# A nanobody against an actinomycete phosphopantetheine-binding protein

The starting design is a nanobody set against a helical face and neighboring loop of a phosphopantetheine-binding protein from Actinomycetes. Structures and outcomes here are all computed, and none has been confirmed by experiment. Residues are numbered sequentially along each chain, not by an antibody scheme.

Target: MDDAVLEKVIRRHLKNLPEDQELAPEASLKELGLDSMKAVELLFDLEDELGIALPDNAMTRETFATPASLKQVLLDAAAVS

Starting design: QVQLQESGGGLVQTGGSLRLSCKASGRTLSDTIMAWSRQAPGKQREFVASIKWSDGSTYYSGSVKGRFTVSRDNAKETVYLQMNDLKPEDSAVYYCAAFIFDENDPTGKIPRYWGRGTQVTVSS

Folding the sequences together gives this model.
Amino acid sequence: MDDAVLEKVIRRHLKNLPEDQELAPEASLKELGLDSMKAVELLFDLEDELGIALPDNAMTRETFATPASLKQVLLDAAAVS
Amino acid sequence: QVQLQESGGGLVQTGGSLRLSCKASGRTLSDTIMAWSRQAPGKQREFVASIKWSDGSTYYSGSVKGRFTVSRDNAKETVYLQMNDLKPEDSAVYYCAAFIFDENDPTGKIPRYWGRGTQVTVSS
């Protein structure tokens, strides 16, 4: 999985991250503007572009808390598929 | 716990219209996001459209934007997908999904429920 592609898709759904600011792996996505609707949009964009379906047990607020947590869940889902 | 039941699928000619319904029963939440996905034989499931229950905000895939409209009826606990200008490529099983965002749930889970699907077939 290409980290640059993942970051670009995540940034698309953030309202409060300036273009010239780094998206830190442990940054709070909620504080950067990822609300519940944006989280669902992000999920669908990632699944469509990656061809991976996230399992139900990965659907948690922790999954969408930071770029690192989301990346880990996607890597785990890709290893199973 | 939510149960979802899709209806309104069928056979339609190219250029025609269909309206799908998804009735949610069990738990009615203002913080629910409802979505439509579809899957044609031999293809990956793809996102179609979503709607936030509380304020009616919507999101559409590029392939259906301008032709499909998602809406909801709070009193009937039902989400609709109006499909206009249908094409053979729109033929698929259409699935309804619900994502439950409950800020009061201490487990942090976002339960996701799927319907059984309804077949849409667009003939040329």
């Amino acid at each position: 999985m290409d980290d640059a592609v993942l970051e670009k898709v995540i940034r698309r759904h953030l309202k409060n991250l300036p273009e010239d600011q780094e998206l830190a792996p442990e940054a709070s996505l909620k504080e950067l503007g990822l609300d519940s609707m944006k989280a669902v949009e992000l999920l669908f964009d990632l699944e469509d572009e990656l061809g991976i379906a996230l399992p139900d047990n990965a659907m948690t607020r922790e999954t969408f808390a930071t770029p690192a947590s989301l990346k880990q869940v996607l890597l785990d889902a890709a290893a199973v598929s | 716990q939510v149960q979802l039941q899709e209806s309104g699928g069928g056979l339609v000619q190219t250029g025609g219209s269909l309206r799908l319904s998804c009735k949610a029963s069990g738990r009615t939440l203002s913080d629910t996001i409802m979505a439509w996905s579809r899957q044609a034989p031999g293809k990956q499931r793809e996102f179609v459209a979503s709607i936030k229950w509380s304020d009616g905000s919507t999101y559409y895939s590029g392939s259906v934007k301008g032709r499909f409209t998602v809406s909801r009826d709070n009193a009937k606990e039902t989400v609709y997908l109006q499909m206009n200008d249908l094409k053979p490529e729109d033929s698929a099983v259409y699935y309804c999904a619900a994502f439950i965002f409950d800020e009061n749930d201490p487990t942090g889970k976002i339960p996701r429920y799927w319907g059984r699907g309804t077949q849409v077939t667009v003939s040329s």

The binder's Ile33, Ala35, Phe47, Lys52, Phe99 and Phe101 cover a largely nonpolar stretch of the target, from Ser36 to Phe44. CDR3 continues along target Met59, Thr60 and Arg61, making backbone hydrogen bonds. The binder's Arg45, Tyr59 and Arg112 meet the target's acidic Asp45, Glu47 and Asp56. This design is the initial running best.

## Ile110→Glu

This CDR3 substitution is predicted to be severely damaging. Ile110 lies against target Met59, Thr60, Arg61 and Phe64 and shares a backbone hydrogen bond with Met59. With glutamate, the binder cannot be placed reliably, plausibly because a charge is costly to bury beside methionine and phenylalanine.

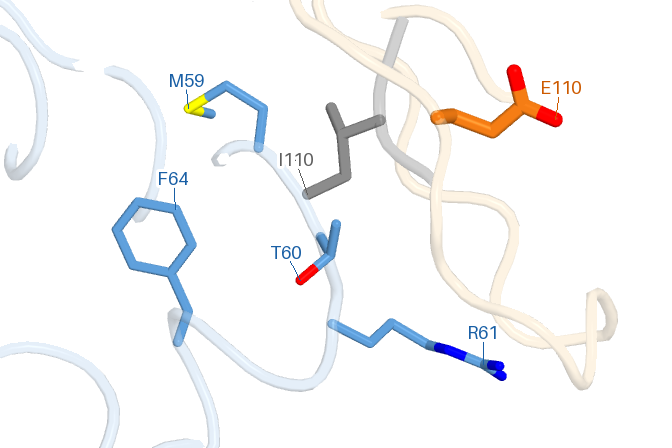
Ile110→Glu beside target Met59, Thr60, Arg61 and Phe64, with the old side chain gray, the new one orange and target residues blue. In every panel, a dashed line is a polar contact in that particular model; the text goes by what most predictions agree on, which may be fewer bonds.

## Ser57→Asp

Predicted affinity is essentially unchanged by this CDR2 substitution. Serine and aspartate both only graze target Met37, so the position seems too peripheral for the added charge to matter. The running best keeps serine.

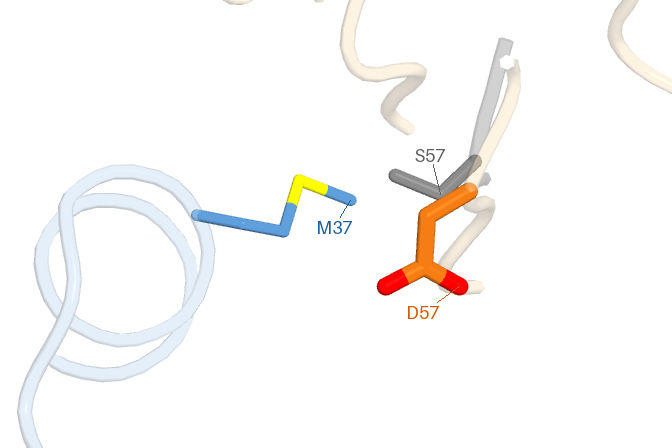
Ser57→Asp near target Met37.

## Ile33→Tyr

In CDR1, Ile33→Tyr is computed to be favorable and becomes the running best. Isoleucine touches target Ser36, Met37 and Val40. Tyrosine gives up Ser36 but extends to Glu41 and Phe44, hydrogen-bonding to Glu41. A ring tipped with a hydroxyl appears to suit this nonpolar patch with an acidic edge.

The pose also shifts, which may contribute. Binder framework residues Gln44 and Arg45 reach target Ala53, and Arg45 bonds to the target's Leu54 backbone. Binder Tyr59 leaves target Glu41, while binder Asp102 and Ile110 lose contacts with target Arg61.

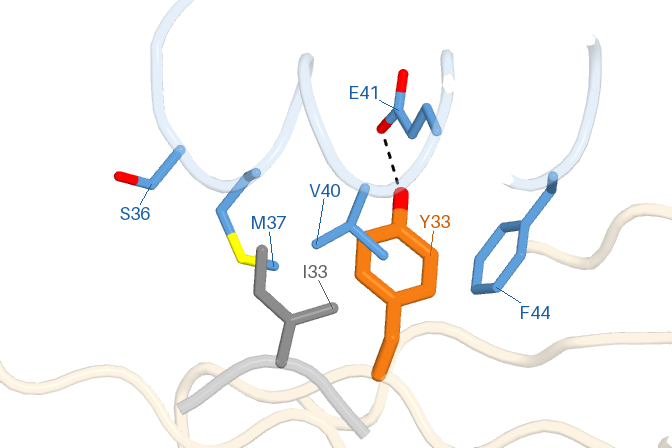
Ile33→Tyr with target Ser36, Met37, Val40, Glu41 and Phe44.

## Tyr33→Glu

With glutamate at position 33, predicted affinity falls sharply. Of tyrosine's packing partners on the target, only Val40 remains, and a negative charge near target Glu41 replaces the hydrogen bond. Repulsion and lost packing probably both count. The framework contacts with target Ala53 and Leu54 also disappear, although binder Tyr59 and Asp102 recover earlier ones.

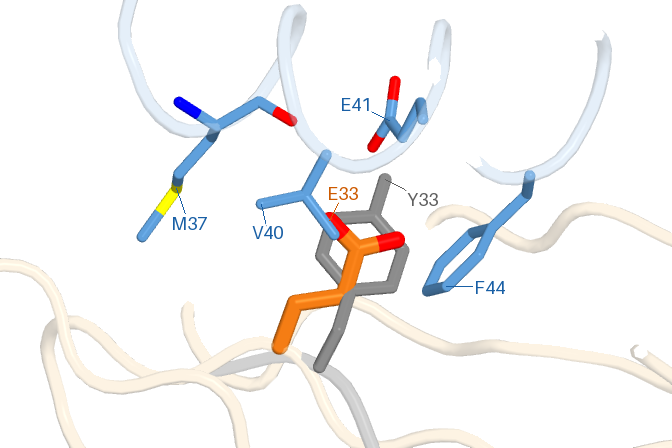
Tyr33→Glu with target Met37, Val40, Glu41 and Phe44.

## Arg112→Thr

The predicted effect of this CDR3 substitution is strongly negative. Arg112 forms a salt bridge with target Asp56, hydrogen-bonds to the Leu54 backbone and rests against Met59. Short, neutral threonine only brushes Asp56 and Met59, apparently lacking the reach and charge for this site. The framework's hold on target Ala53 and Leu54 goes too.

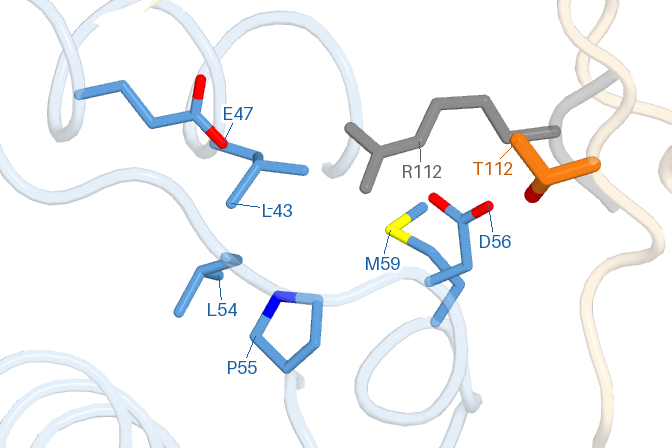
Arg112→Thr among target Glu47, Leu54, Asp56 and Met59.

## Ser50→His

Histidine at this CDR2 position is computed to be unfavorable. Both residues touch target Phe44, but binder Tyr59 loses its packing against target Phe44 and Asp45, and binder Gly62 loses a backbone hydrogen bond to target Asp48. The bulkier ring may crowd its neighbors off the helix.

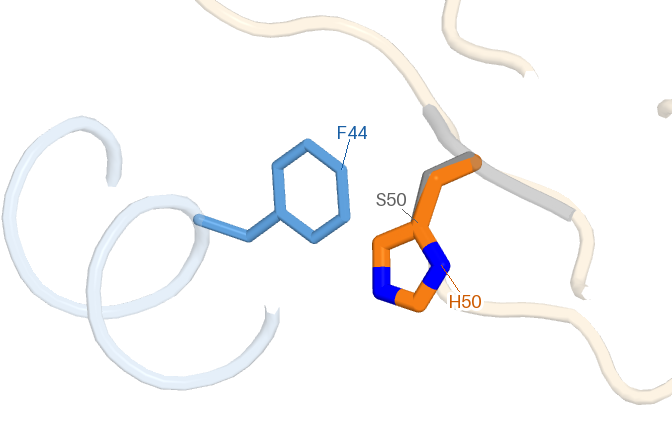
Ser50→His against target Phe44.

## Lys109→Met

Methionine at CDR3 position 109 is predicted to be tolerated, with no clear gain. Lysine skims target Met59, Thr60 and Arg61, whereas methionine settles against Thr60. Binder Asp105 meanwhile loses its backbone hydrogen bond to target Arg61. These changes may cancel or simply matter little, and lysine stays.

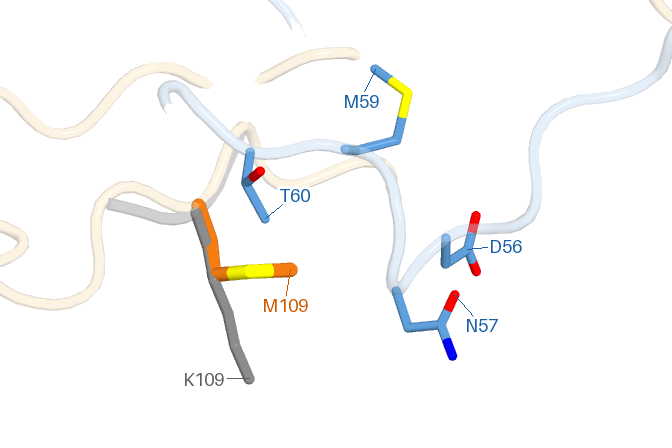
Lys109→Met near target Asp56, Asn57, Met59 and Thr60.

## Gly108→Lys

Predicted affinity falls steeply with this CDR3 substitution. Lysine keeps glycine's backbone hydrogen bond with target Arg61 and adds packing against that residue. Binder Asp105 loses its bond to Arg61, but the previous candidate does too without a penalty, so the contacts explain little. The loop may need glycine's flexibility, or a positive charge may sit poorly beside arginine.

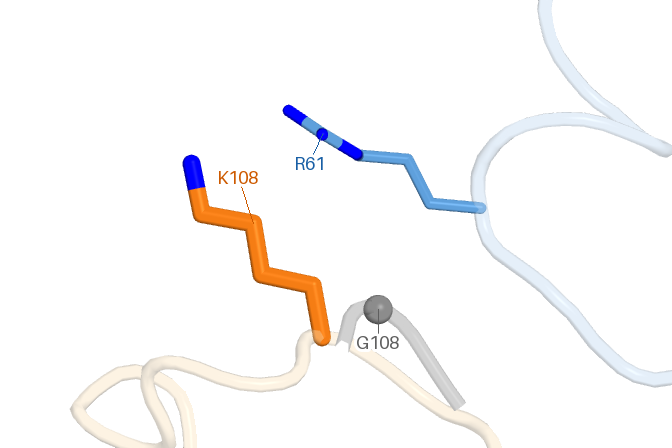
Gly108→Lys beside target Arg61.

## Tyr33→Asp

Aspartate at position 33 is computed to be highly unfavorable. It loses all of tyrosine's packing and, like glutamate, brings a like charge close to target Glu41. The disturbance spreads: binder Arg45 parts from target Glu47 and Ala53, and binder Phe99 from target Leu43. Neither acid seems to fit here.

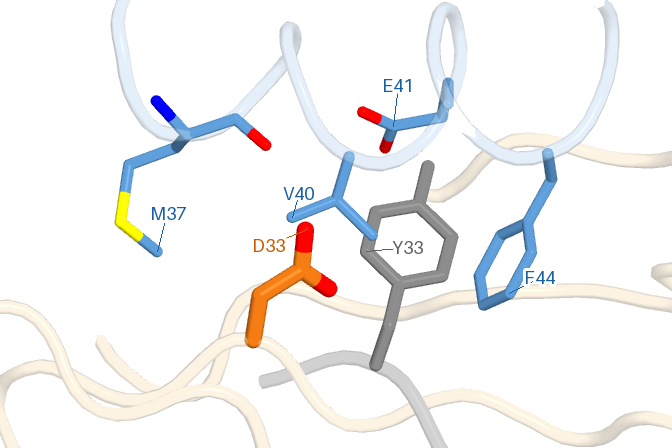
Tyr33→Asp with target Met37, Val40, Glu41 and Phe44.

## Ser50→Thr and Phe101→Leu

For this CDR2 and CDR3 pair, the predicted effect is negative. Threonine retains serine's contact with target Phe44. Leucine keeps phenylalanine's contacts with target Met37 and Val40 but misses Ser36, whose backbone now hydrogen-bonds to binder Glu103. Reduced coverage at 101 or extra bulk at 50 could be responsible, and this candidate cannot separate them.

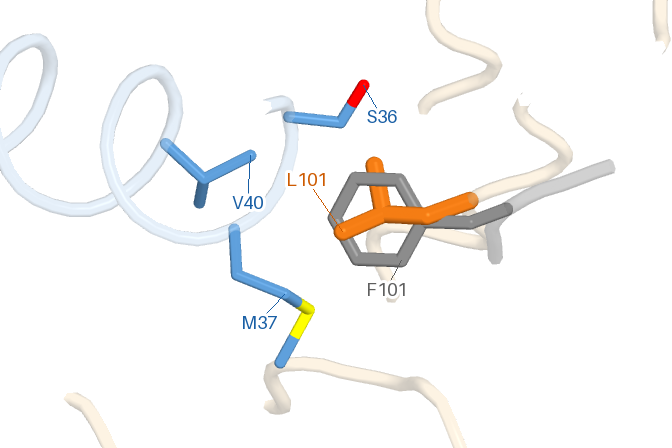
Phe101→Leu with target Ser36, Met37 and Val40.

## Tyr33→Asn and Asp102→Phe

Together, these substitutions are predicted to be very damaging. Asparagine touches only target Val40, losing tyrosine's other packing and its bond to Glu41, and the framework again leaves target Ala53 and Leu54. In CDR3, position 102 stays at the fringe of target Arg61 with either residue. The contacts suggest that losing the ring hurts even without an added charge, though Phe102 may share the cost.

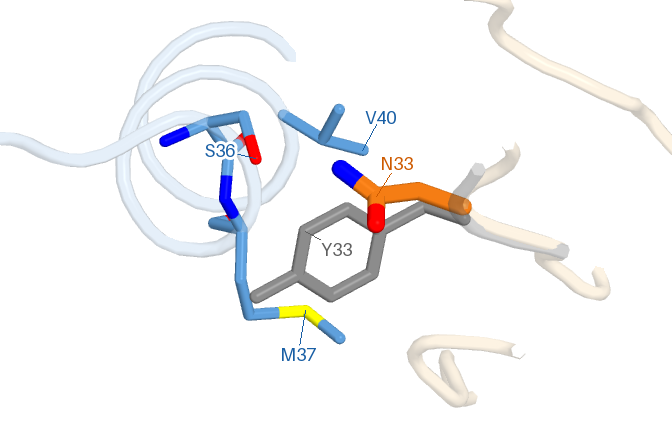
Tyr33→Asn near target Ser36, Met37 and Val40, with the old binder laid onto the new pose.

## Ile110→Asn

Asparagine at position 110 brings a large fall in predicted affinity. The backbone hydrogen bond with target Met59 survives, but isoleucine's packing against Met59, Thr60 and Phe64 is gone. No other loss appears, which points to the nonpolar side chain itself as the important feature.

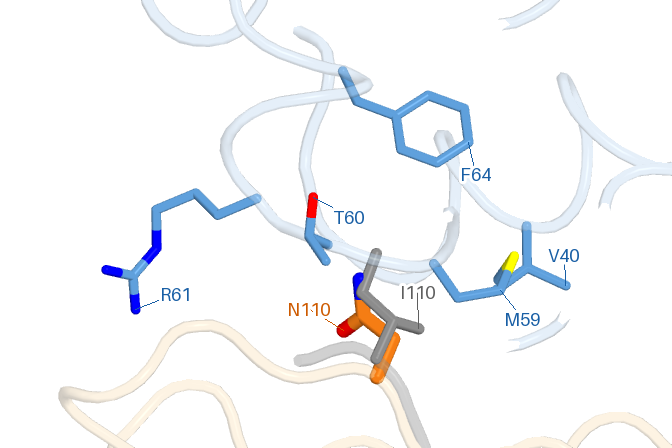
Ile110→Asn among target Val40, Met59, Thr60, Arg61 and Phe64.

## Ile110→Ser

Serine at the same position is computed to be strongly unfavorable. The complex has no dependable modelled arrangement, so new contacts cannot be read. A small polar residue presumably leaves the space by target Met59, Thr60 and Phe64 unfilled.

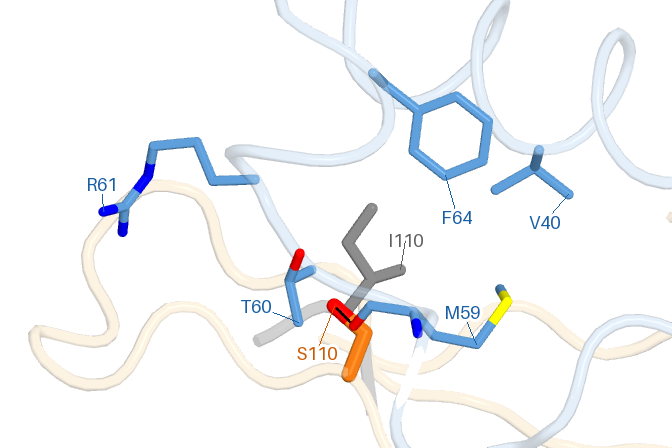
Ile110→Ser among target Val40, Met59, Thr60, Arg61 and Phe64.

## Tyr59→Arg

Predicted affinity rises with this CDR2 substitution, which joins Tyr33 in the running best. Tyrosine lies against target Phe44 and Asp45 and hydrogen-bonds to Asp45. Arginine keeps Phe44, reaches Glu41 and forms a salt bridge with Asp45. Its long stem and positive tip seem well matched to an aromatic residue flanked by acids. Binder Arg112 also regains a salt bridge with target Glu47.

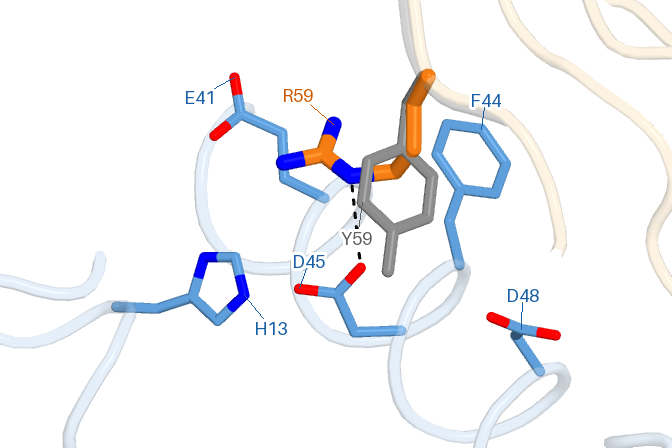
Tyr59→Arg with target His13, Glu41, Phe44, Asp45 and Asp48.

## Arg112→Lys

Lysine at position 112 is predicted to be severely damaging. It preserves the salt bridge to target Asp56 but loses arginine's contacts with Glu47, the Leu54 backbone and Met59. Binder Arg45 also slips off target Ala53. Charge alone appears insufficient, probably because arginine's broad guanidinium group can serve several partners at once.

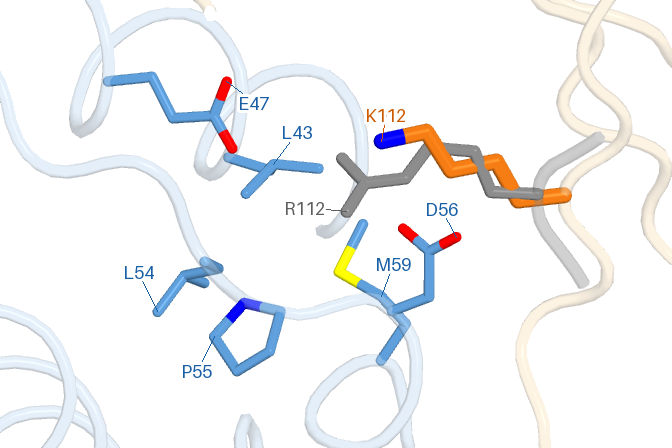
Arg112→Lys among target Glu47, Leu54, Asp56 and Met59.

## Arg59→His and Phe99→Met

This combination is computed to be unfavorable. Histidine makes a hydrogen bond to target Asp45 in place of the salt bridge and no longer lies against Glu41 or Phe44. In CDR3, methionine keeps phenylalanine's contacts with target Val40, Phe44 and Met59 but not Leu43. Binder Arg112 loses its bridge to target Glu47. Weaker charge pairing is a plausible cause, but neither substitution is isolated.

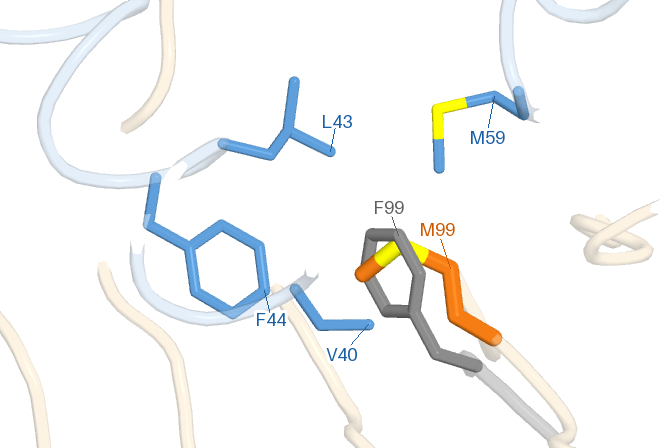
Phe99→Met with target Val40, Leu43, Phe44 and Met59.

## Phe99→Thr and Lys109→Gly

The predicted effect of these CDR3 substitutions is strongly negative, and the binder's placement becomes uncertain. Phe99 sits among target Val40, Leu43, Phe44 and Met59, while Lys109 is only marginally in contact. Threonine may be too small and polar for that hydrophobic site, though a glycine beside Gly108 could also loosen the loop.

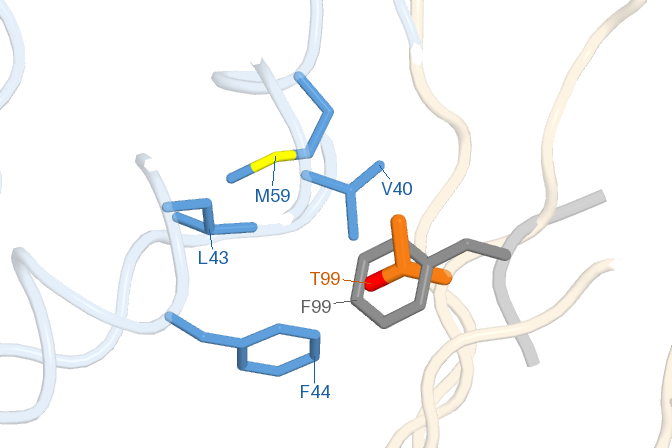
Phe99→Thr with target Val40, Leu43, Phe44 and Met59.

## Phe99→Ile and Phe101→Trp

These CDR3 substitutions are jointly predicted to be advantageous, and both enter the running best. Isoleucine holds target Val40, Phe44 and Met59 while giving up Leu43, as methionine does, so that contact seems dispensable. Tryptophan keeps target Ser36 and Val40, drops Met37 and adds a hydrogen bond to Ser36, something its indole can offer and phenylalanine's ring cannot. Binder Ser61 also gains contact with target Asp48. The gain cannot be assigned to either substitution alone.

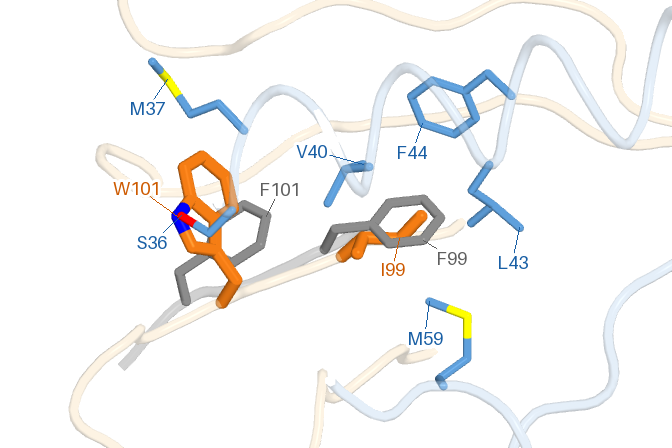
Phe99→Ile and Phe101→Trp with target Ser36, Met37, Val40, Leu43, Phe44 and Met59.

## Gly108→Lys and Ile110→Asp

Predicted affinity falls heavily for this CDR3 pair, and no trustworthy arrangement emerges. Gly108 and Ile110 make backbone bonds to target Arg61 and Met59, and Ile110 also covers Met59, Thr60 and Phe64. The result agrees with the earlier costs of Lys108 and of polar residues at 110, so either substitution could suffice.

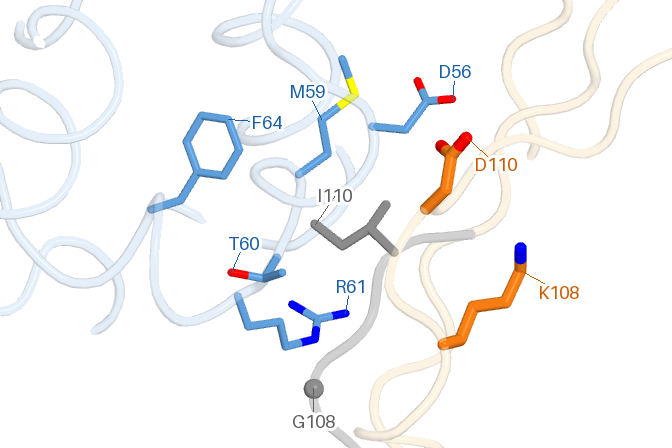
Gly108→Lys and Ile110→Asp near target Asp56, Met59, Thr60, Arg61 and Phe64.

## The final design and what the target favors

The best design overall carries Ile33→Tyr, Tyr59→Arg, Phe99→Ile and Phe101→Trp. Its interface is confidently modelled, and its predicted affinity is far above that of the starting design.

Final design: QVQLQESGGGLVQTGGSLRLSCKASGRTLSDTYMAWSRQAPGKQREFVASIKWSDGSTRYSGSVKGRFTVSRDNAKETVYLQMNDLKPEDSAVYYCAAIIWDENDPTGKIPRYWGRGTQVTVSS

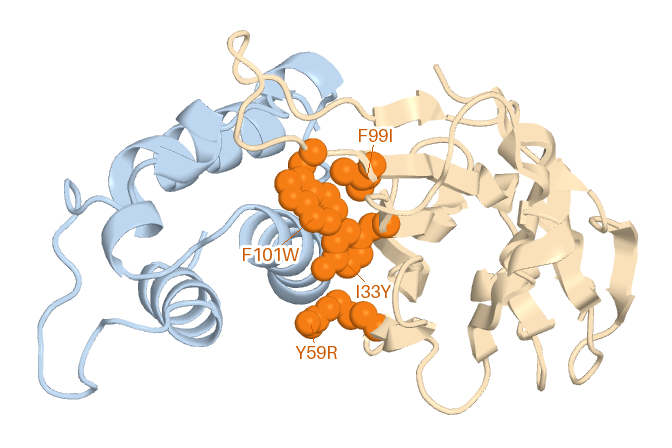
The final complex, with the target pale blue, the binder pale orange and side chains that differ from the start shown as orange spheres.

The predictions favor nonpolar cover over target Met37, Val40, Phe44, Met59 and Phe64, with polar groups matched to the edges. On the binder, that means tyrosine at 33, which spans the helix and bonds to target Glu41, and isoleucine at 110. A sizeable hydrophobic residue at 99 and a large aromatic at 101 also look suitable, with isoleucine and tryptophan supported only as a pair.

At the acidic rim, the predictions favor arginine. Binder Arg59 pairs with target Glu41 and Asp45 in the final model, and binder Arg112 joins target Glu47, Asp56 and the Leu54 backbone, helped by framework Arg45. The CDR3 backbone should stay against target Met59 and Arg61, with glycine at binder position 108.

The predictions argue against acids at binder position 33, polar or charged residues at 110, lysine at 108, histidine at 50, and threonine or even lysine at 112. Binder positions 57 and 109 appear more forgiving, though the single substitutions tried there bring no predicted gain.